Designing a nanobody against DnaA

The target is the chromosomal replication initiator protein DnaA from Anaerotignum sp.

Target sequence: MTASKRSNNIAYPRQIAMYLSRQMLDLSLPKLGEHFGGRDHTTIIHGINKIQENLKTDKNLQNVIFELENRIKGE

Starting nanobody, numbered sequentially along its chain: QVQLQESGGGLVQAGGSLRLSCAASGSTSSIVFMGWYRQAPGKEREQVAGIILPALPDYADSVKGRFTISRDNDTVYLQMNSLKPEDTAVYYCAAGDLLRFLINGDDAYWGQGTQVTVSS

In silico complex, binder last:
């Protein structure tokens, strides 16, 4: 079963993935653009910045990021 | 291997409610994201709602305030209220891990779909 093309109606999960890819896997902006459907670096920077800003106050996001980081390290 | 089974679809009058369920089975420990997509005849499949772990739901603008996604372990639910004829579609459950779904974008697991029909 293959992934379908997705409409761009929901951005937050994608922004979390961009953040983690930058922080944990040290992927460059060009590499991130390639992985996230050819998006330009402005869109990627915006997504990462939104997650960084929300991490200052959003406890649920903090907990989810902590759990996802643990899963990446445990792989 | 992960297998997804949707249930809860059907026929409902406009203004009504339905609750969809999707149970994941198999090697589910790697699943980070679960979500719902829909495809109406002649339209491209579109994302409706998604949830990362049990804590971070997000929604398409067209369903905000009417639909609620929730997740209990390996089962995801979509509570659909105030249904409109425009919500008529086949609804698909999707699930993925961090690398295959959120980073690569191409390797999600999919259910076979459940029909939702909203009559006026």
């Amino acid at each position: 079963m293959t992934a379908s093309k997705r409409s761009n109606n929901i951005a937050y999960p994608r922004q979390i993935a961009m953040y983690l890819s930058r922080q944990m896997l040290d992927l460059s902006l060009p590499k991130l653009g390639e992985h996230f459907g050819g998006r330009d670096h402005t869109t990627i920077i915006h997504g990462i910045n939104k997650i960084q800003e929300n991490l200052k106050t959003d406890k649920n996001l903090q907990n989810v990021i902590f759990e996802l980081e643990n899963r990446i390290k445990g792989e | 291997q992960v297998q997804l089974q949707e249930s809860g679809g059907g026929l409902v009058q406009a203004g009504g409610s339905l609750r969809l369920s999707c149970a994941a089975s198999g090697s589910t420990s790697s699943i980070v994201f679960m979500g719902w997509y829909r495809q109406a005849p002649g339209k491209e499949r579109e994302q409706v709602a998604g949830i990362i772990l049990p804590a971070l739901p997000d929604y398409a603008d067209s369903v905000k305030g009417r639909f609620t996604i929730s997740r209990d372990n390996d089962t995801v639910y979509l509570q659909m209220n105030s249904l409109k004829p425009e919500d008529t579609a086949v609804y698909y459950c999707a699930a993925g891990d961090l690398l295959r779904f959120l980073i690569n974008g191409d390797d999600a697991y999919w259910g076979q779909g459940t029909q939702v029909t909203v009559s006026s």

Every structure here is a computed model, and every outcome reflects a prediction about the interface rather than a measured affinity.

Step 1. The starting nanobody takes glutamine in place of Leu53 and isoleucine in place of Asp58, both in CDR2. Predicted affinity is about the same, and the starting design remains the current lead. Neither version can be placed reliably on the target, so there are no contacts to compare.

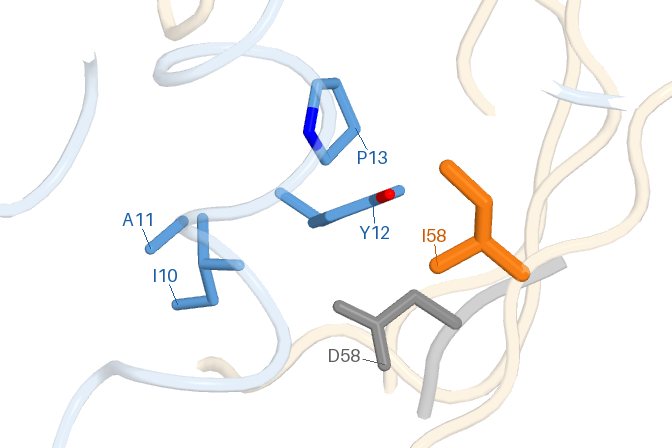
Isoleucine in place of Asp58 near target Ile10, Tyr12 and Pro13, with the old side chain gray, the new one orange and the target's residues blue. The close-ups each come from a single predicted structure, whose polar contacts are dashed; some don't hold up in repeat predictions, and the text doesn't count them.

Step 2. With glycine in place of Val32 in CDR1 and glutamate in place of Asp106 in CDR3, predicted affinity falls, and both swaps are dropped. The first removes a branched hydrophobic side chain and the second lengthens an acidic one. The binding geometry remains uncertain, so contacts cannot explain the fall.

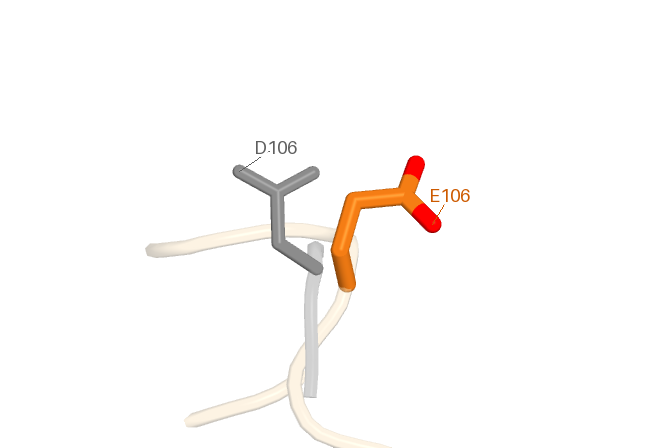
Glutamate in place of Asp106, with the old binder laid onto the new pose and no target residue close enough to be drawn.

Step 3. Phenylalanine goes in place of Ser29 in CDR1, and tryptophan in place of Asp107 in CDR3. This variant is predicted to bind worse and is set aside. Aromatic rings can bury much surface when they find a matching hollow, but the model offers no dependable arrangement in which to judge their fit.

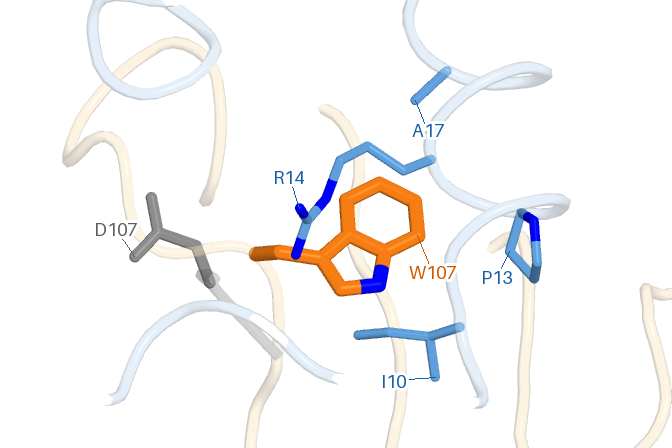
Tryptophan in place of Asp107 near target Ile10, Pro13, Arg14 and Ala17, with the old binder laid onto the new pose.

Step 4. The swaps are aspartate in place of Ser30 in CDR1, with glutamate in place of both Leu98 and Asp107 in CDR3. Predicted affinity is lower, so the starting design is still the current lead. The loops become more negative and lose a hydrophobic side chain, but without a settled pose the cause cannot be traced.

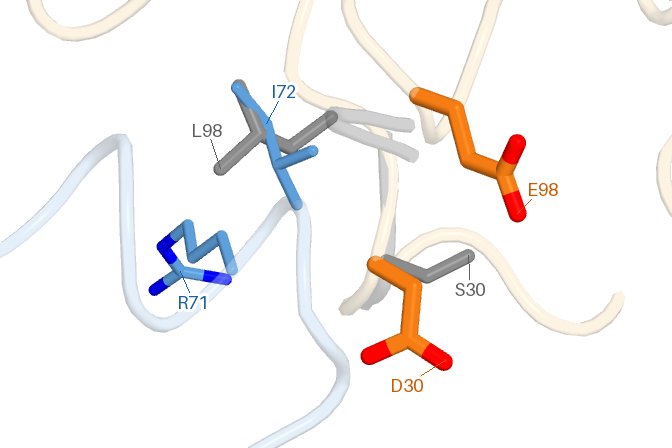
Glutamate in place of Leu98 and aspartate in place of Ser30, with target Arg71 and Ile72 drawn and the old binder laid onto the new pose.

Step 5. Tyrosine in place of Phe33 in CDR1 comes with serine in place of Asp58 in CDR2. Predicted affinity rises sharply, and this design becomes the current lead. A well-defined complex now emerges, in which Tyr33 rests against target Pro13 while Ser58 fits against target Asn8, Ile10 and Pro13. A small, neutral side chain plausibly suits this uncharged patch better than aspartate, which is costly to strip of water. Size or polarity may matter too, since the variant with isoleucine here brought no gain in step 1. Because the swaps arrive together, neither can take sole credit.

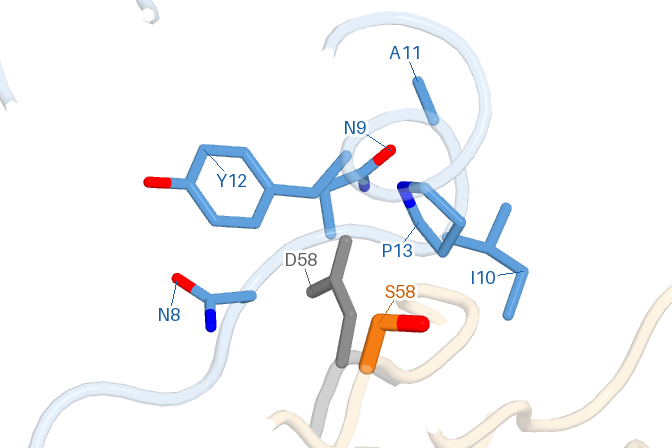
Serine in place of Asp58 beside the target stretch from Asn8 to Pro13.

Step 6. Given serine in place of Pro54 in CDR2 and glycine in place of Ile103 in CDR3, the nanobody is predicted to bind better. Both swaps pass into the current lead. Position 54 has no lasting contact with the target in either form. Ile103 lies against target His35, whereas Gly103 only grazes His35 and Phe36. These contacts do not explain the gain, although either swap could let its loop relax into a better shape.

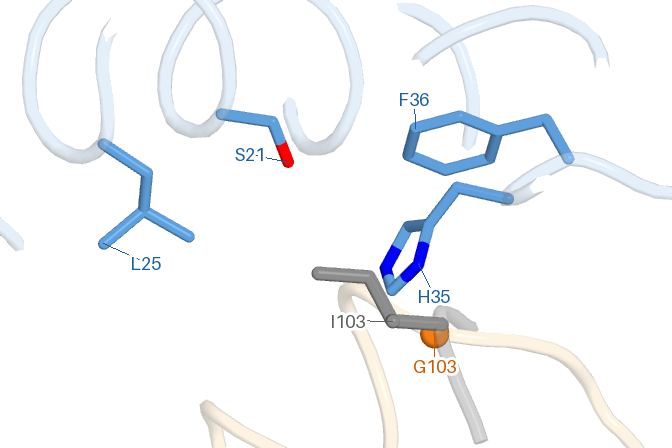
Glycine in place of Ile103 near target Ser21, Leu25, His35 and Phe36.

Step 7. Aspartate goes in place of Ile31 in CDR1, while CDR2 takes phenylalanine in place of Leu53 and aspartate in place of Ser58. Predicted affinity falls steeply, and the current lead stands. Position 31 only brushes target Arg71 before and after, and Phe53 meets the same target residues as the leucine: Glu67, Leu68 and Arg71. The binder's Asp58 keeps target Ile10 and Pro13 but loses Asn8. Next door, binder Tyr59 loses its backbone hydrogen bonds to the backbone of target Asn8 and Ile10, and binder Ala55 loses its backbone bond to target Asn60. A new contact between binder Leu102 and target Phe36 does not compensate. The restored aspartate may pry the paired backbones apart, which would agree with step 5, but the other swaps could contribute.

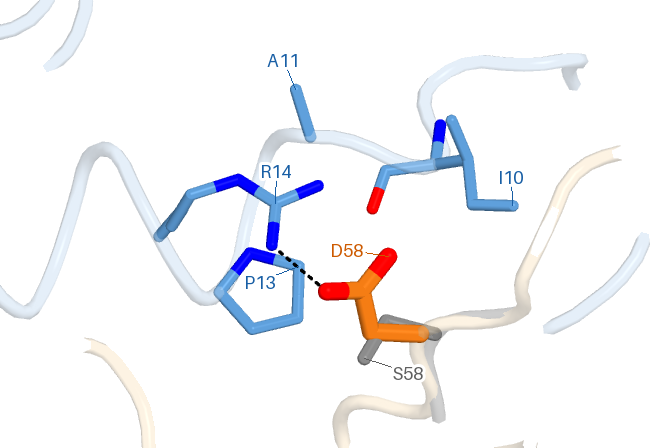
Aspartate in place of Ser58 near target Ile10, Pro13 and Arg14, with the old binder laid onto the new pose.

Step 8. CDR3 receives glutamate in place of Gly96 and glycine in place of Asn104. Predicted affinity is higher, making this the current lead. Gly96 has no steady partner, but Glu96 reaches target Arg14 and forms a salt bridge. Position 104 just skims target His35 either way. Elsewhere, binder Ile52 gains contact with target Val64, and binder Leu98 with target Arg71 and Glu75. The charge pair is the most obvious explanation, though a more flexible backbone at 104 may also help the loop settle.

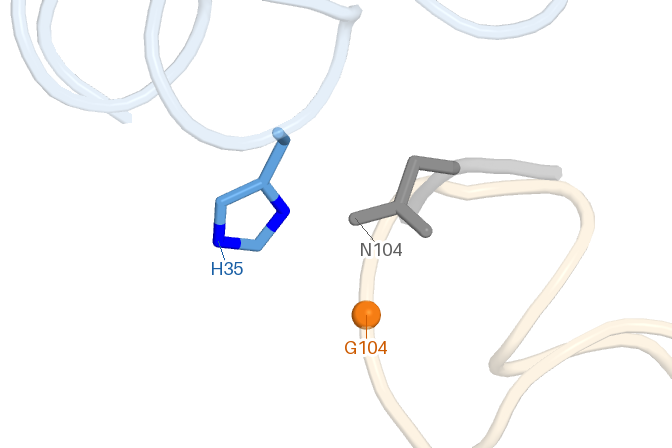
Glycine in place of Asn104 beside target His35.

Step 9. The swaps are glutamate in place of Leu56 and lysine in place of Tyr59 in CDR2, with methionine in place of Leu102 in CDR3. The variant is predicted to bind much worse and is discarded. Leu56 lies against target Tyr12 and Val64; glutamate keeps only Val64 and brings its negative charge close to the target's Asp58, where repulsion is likely. Lys59 loses the backbone pairing that tyrosine has with target Asn8 and Ile10. Binder Pro57 and Ser58 also let go of target Asn8, and framework Gln47 leaves target Ile10. Met102 still touches target Leu20, Ser21 and Ile72 but lacks the leucine's backbone hydrogen bonds to Ser21 and His35. Against such widespread losses, a new backbone bond from binder Gly104 to target Arg14 appears to count for little.

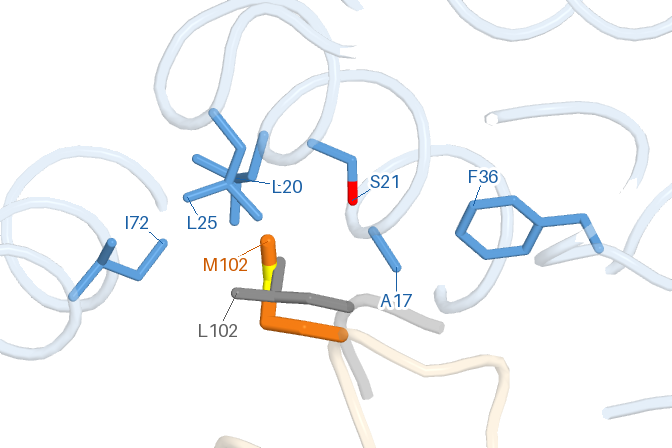
Methionine in place of Leu102 among target Leu20, Ser21, Leu25, Phe36 and Ile72.

Step 10. With methionine in place of Leu56 in CDR2 and asparagine in place of Phe101 in CDR3, predicted affinity is far lower. Neither swap is kept. Met56 retains the leucine's contacts with target Tyr12 and Val64 and adds Asn60 and Leu61. Phe101 covers target Pro13, Ile16 and Ala17, a nonpolar helical surface, whereas Asn101 leaves that surface and only glances off target His35 and Phe36. Binder Leu99 and Leu102 gain contacts with target Ile72 and Ala17 respectively, but the contacts of binder Ile52 with target Val64 and binder Leu98 with target Glu75 disappear, as does a hydrogen bond from binder Asp61 to target Asn9. Losing the ring is the likelier cause, since a small polar amide is a poor cover for hydrophobic surface.

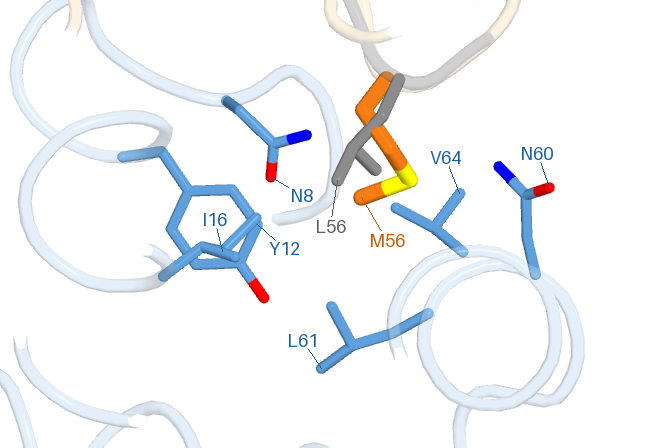
Methionine in place of Leu56 among target Tyr12, Ile16, Asn60, Leu61 and Val64.

Step 11. Phenylalanine goes in place of Tyr33 in CDR1, threonine in place of Pro57 in CDR2, and leucine in place of Gly103 in CDR3. Predicted affinity rises, and all three enter the current lead. Phe33 meets target Pro13 just as tyrosine does, so the hydroxyl seems dispensable. Thr57 preserves the backbone hydrogen bond to target Asn8. In the preceding lead, Gly103 has come to form a backbone hydrogen bond with target His35; leucine trades this for close contact with the same residue. Binder Leu53 also gains target Val64 and binder Leu102 gains target Leu25, while the bond from binder Asp61 to target Asn9 is lost. Broader hydrophobic contact may explain the gain, but bulk at 103 is no simple rule, given the outcome of step 6.

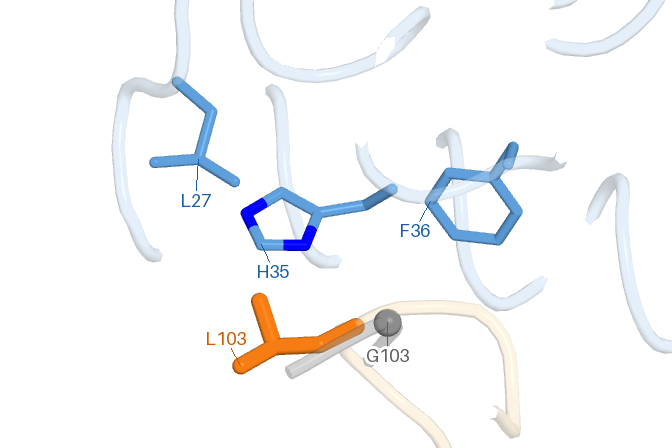
Leucine in place of Gly103 near target Leu27, His35 and Phe36.

Step 12. CDR2 takes glycine in place of Leu53 and phenylalanine in place of Ser58, and CDR3 takes leucine in place of Phe101. Predicted affinity falls a long way, leaving the current lead unchanged. In that lead, Leu53 lies along target Val64, Glu67 and Leu68, Ser58 nestles against target Asn8 and Pro13, and Phe101 covers target Pro13, Ile16 and Ala17. The variant has no trustworthy pose. A gap at 53, crowding at 58 and a poorer fit at 101 are all plausible, and they cannot be separated.

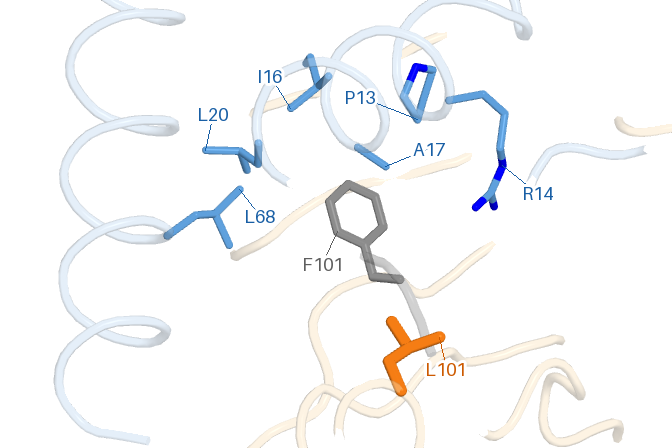
Leucine in place of Phe101 near target Pro13, Ile16 and Ala17, with the variant laid onto the earlier design's pose.

Step 13. A variant with tryptophan in place of Leu53 in CDR2 and glutamine in place of Gly105 in CDR3 is predicted to bind far worse. It is not carried forward. Leu53 fits against target Val64, Glu67 and Leu68, and Gly105 lightly touches target Arg14; after the swaps, the model cannot place the nanobody with any certainty. Tryptophan may be too large for the leucine's site, or glutamine may restrict a loop that benefits from glycine's freedom.

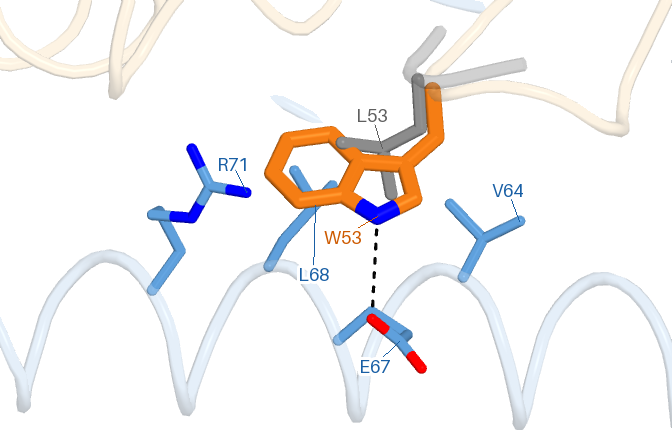
Tryptophan in place of Leu53 near target Val64, Glu67, Leu68 and Arg71.

Step 14. Leucine in place of Ser29 in CDR1 accompanies histidine in place of Phe101 in CDR3. Predicted affinity is much lower, and the current lead is retained. Ser29 makes only glancing contact with target Arg71, whereas Phe101 is seated on target Pro13, Ile16 and Ala17. The variant's pose is unresolved. Histidine is aromatic but smaller and more polar, so it probably suits this surface poorly. Asparagine, leucine and histidine at 101 have each accompanied a large predicted loss, though always alongside other swaps.

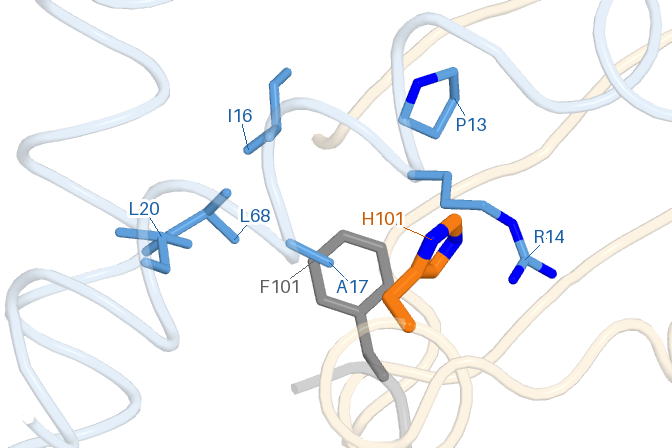
Histidine in place of Phe101 near target Pro13, Ile16, Ala17 and Leu20.

Step 15. Within CDR3, tryptophan goes in place of Glu96 and threonine in place of Asp106. Predicted affinity falls sharply, and both swaps are rejected. The salt bridge from Glu96 to target Arg14 disappears, and tryptophan finds no steady contact to replace it. Thr106 also loses the aspartate's faint touch on target His35. Together with step 8, this suggests that position 96 contributes through its charge, which bulk cannot replace.

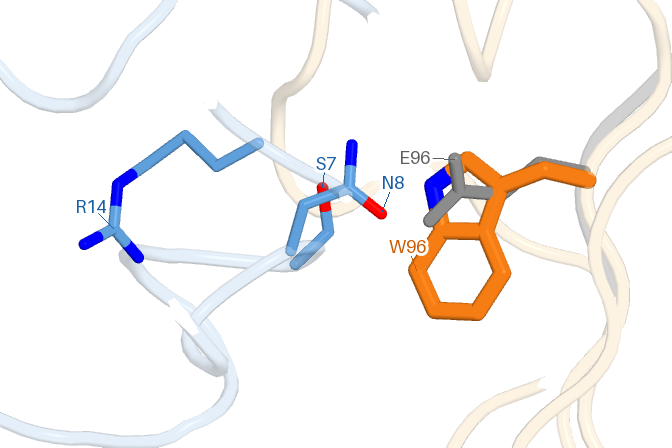
Tryptophan in place of Glu96, with target Ser7, Asn8 and Arg14 drawn.

Step 16. With serine in place of Tyr59 in CDR2 and aspartate in place of Gly104 in CDR3, the design is predicted to bind worse. The current lead stays. Ser59 keeps the tyrosine's backbone pairing with target Asn8 and adds hydrogen bonds to target Ser7. Asp104, however, loses the glycine's light contacts with target Arg14, His35 and Phe36, and the salt bridge between binder Glu96 and target Arg14 breaks. Aspartate may reshape the loop or repel the binder's own Glu96, at a cost that the added hydrogen bonds do not repay.

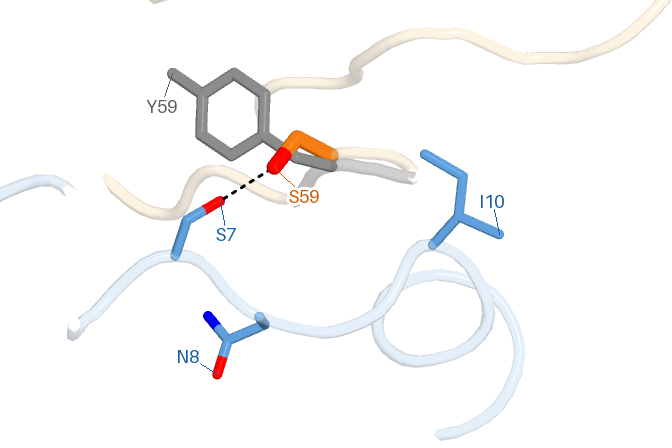
Serine in place of Tyr59 beside target Ser7, Asn8 and Ile10.

The best design overall is the one from step 11. It is predicted to bind far better than the starting nanobody, and its interface is modelled with confidence. It differs from the start by Ser54, Thr57, Ser58, Glu96, Leu103 and Gly104.

Final sequence: QVQLQESGGGLVQAGGSLRLSCAASGSTSSIVFMGWYRQAPGKEREQVAGIILSALTSYADSVKGRFTISRDNDTVYLQMNSLKPEDTAVYYCAAEDLLRFLLGGDDAYWGQGTQVTVSS

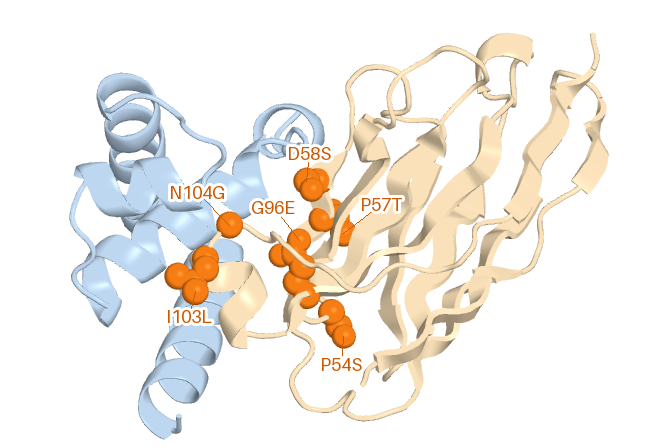
The whole final complex, with the target pale blue, the binder pale orange and the side chains that differ from the start as orange spheres.

For this target, the predictions favor a hydrophobic center with polar anchors at its edges, although each position has been tested only in combination with others. At the center, binder Phe101 covers target Pro13, Ile16 and Ala17, supported by binder Phe33 and Ile52. Medium-sized aliphatic side chains surround it. Binder Val32, Leu53, Leu56 and Leu98 line the target helix running from Leu61 to Ile72, while binder Leu102 meets target Leu20, Leu25 and Ile72 and bonds through its backbone to Ser21.

At one edge, the predictions favor a small, neutral serine at binder position 58, with the backbones of binder residues 57 and 59 hydrogen bonded to target Asn8. At another, they favor glutamate at binder position 96 facing target Arg14, with glycine at 104. Binder position 33 accepts either phenylalanine or tyrosine, and 103 appears tolerant as well. They weigh against replacing Phe101, putting glycine or an aromatic ring at 53, placing an acidic side chain at 56, 58 or 104, adding bulk at 58, and making any swap that breaks the salt bridge to target Arg14 or the backbone pairing with target Asn8.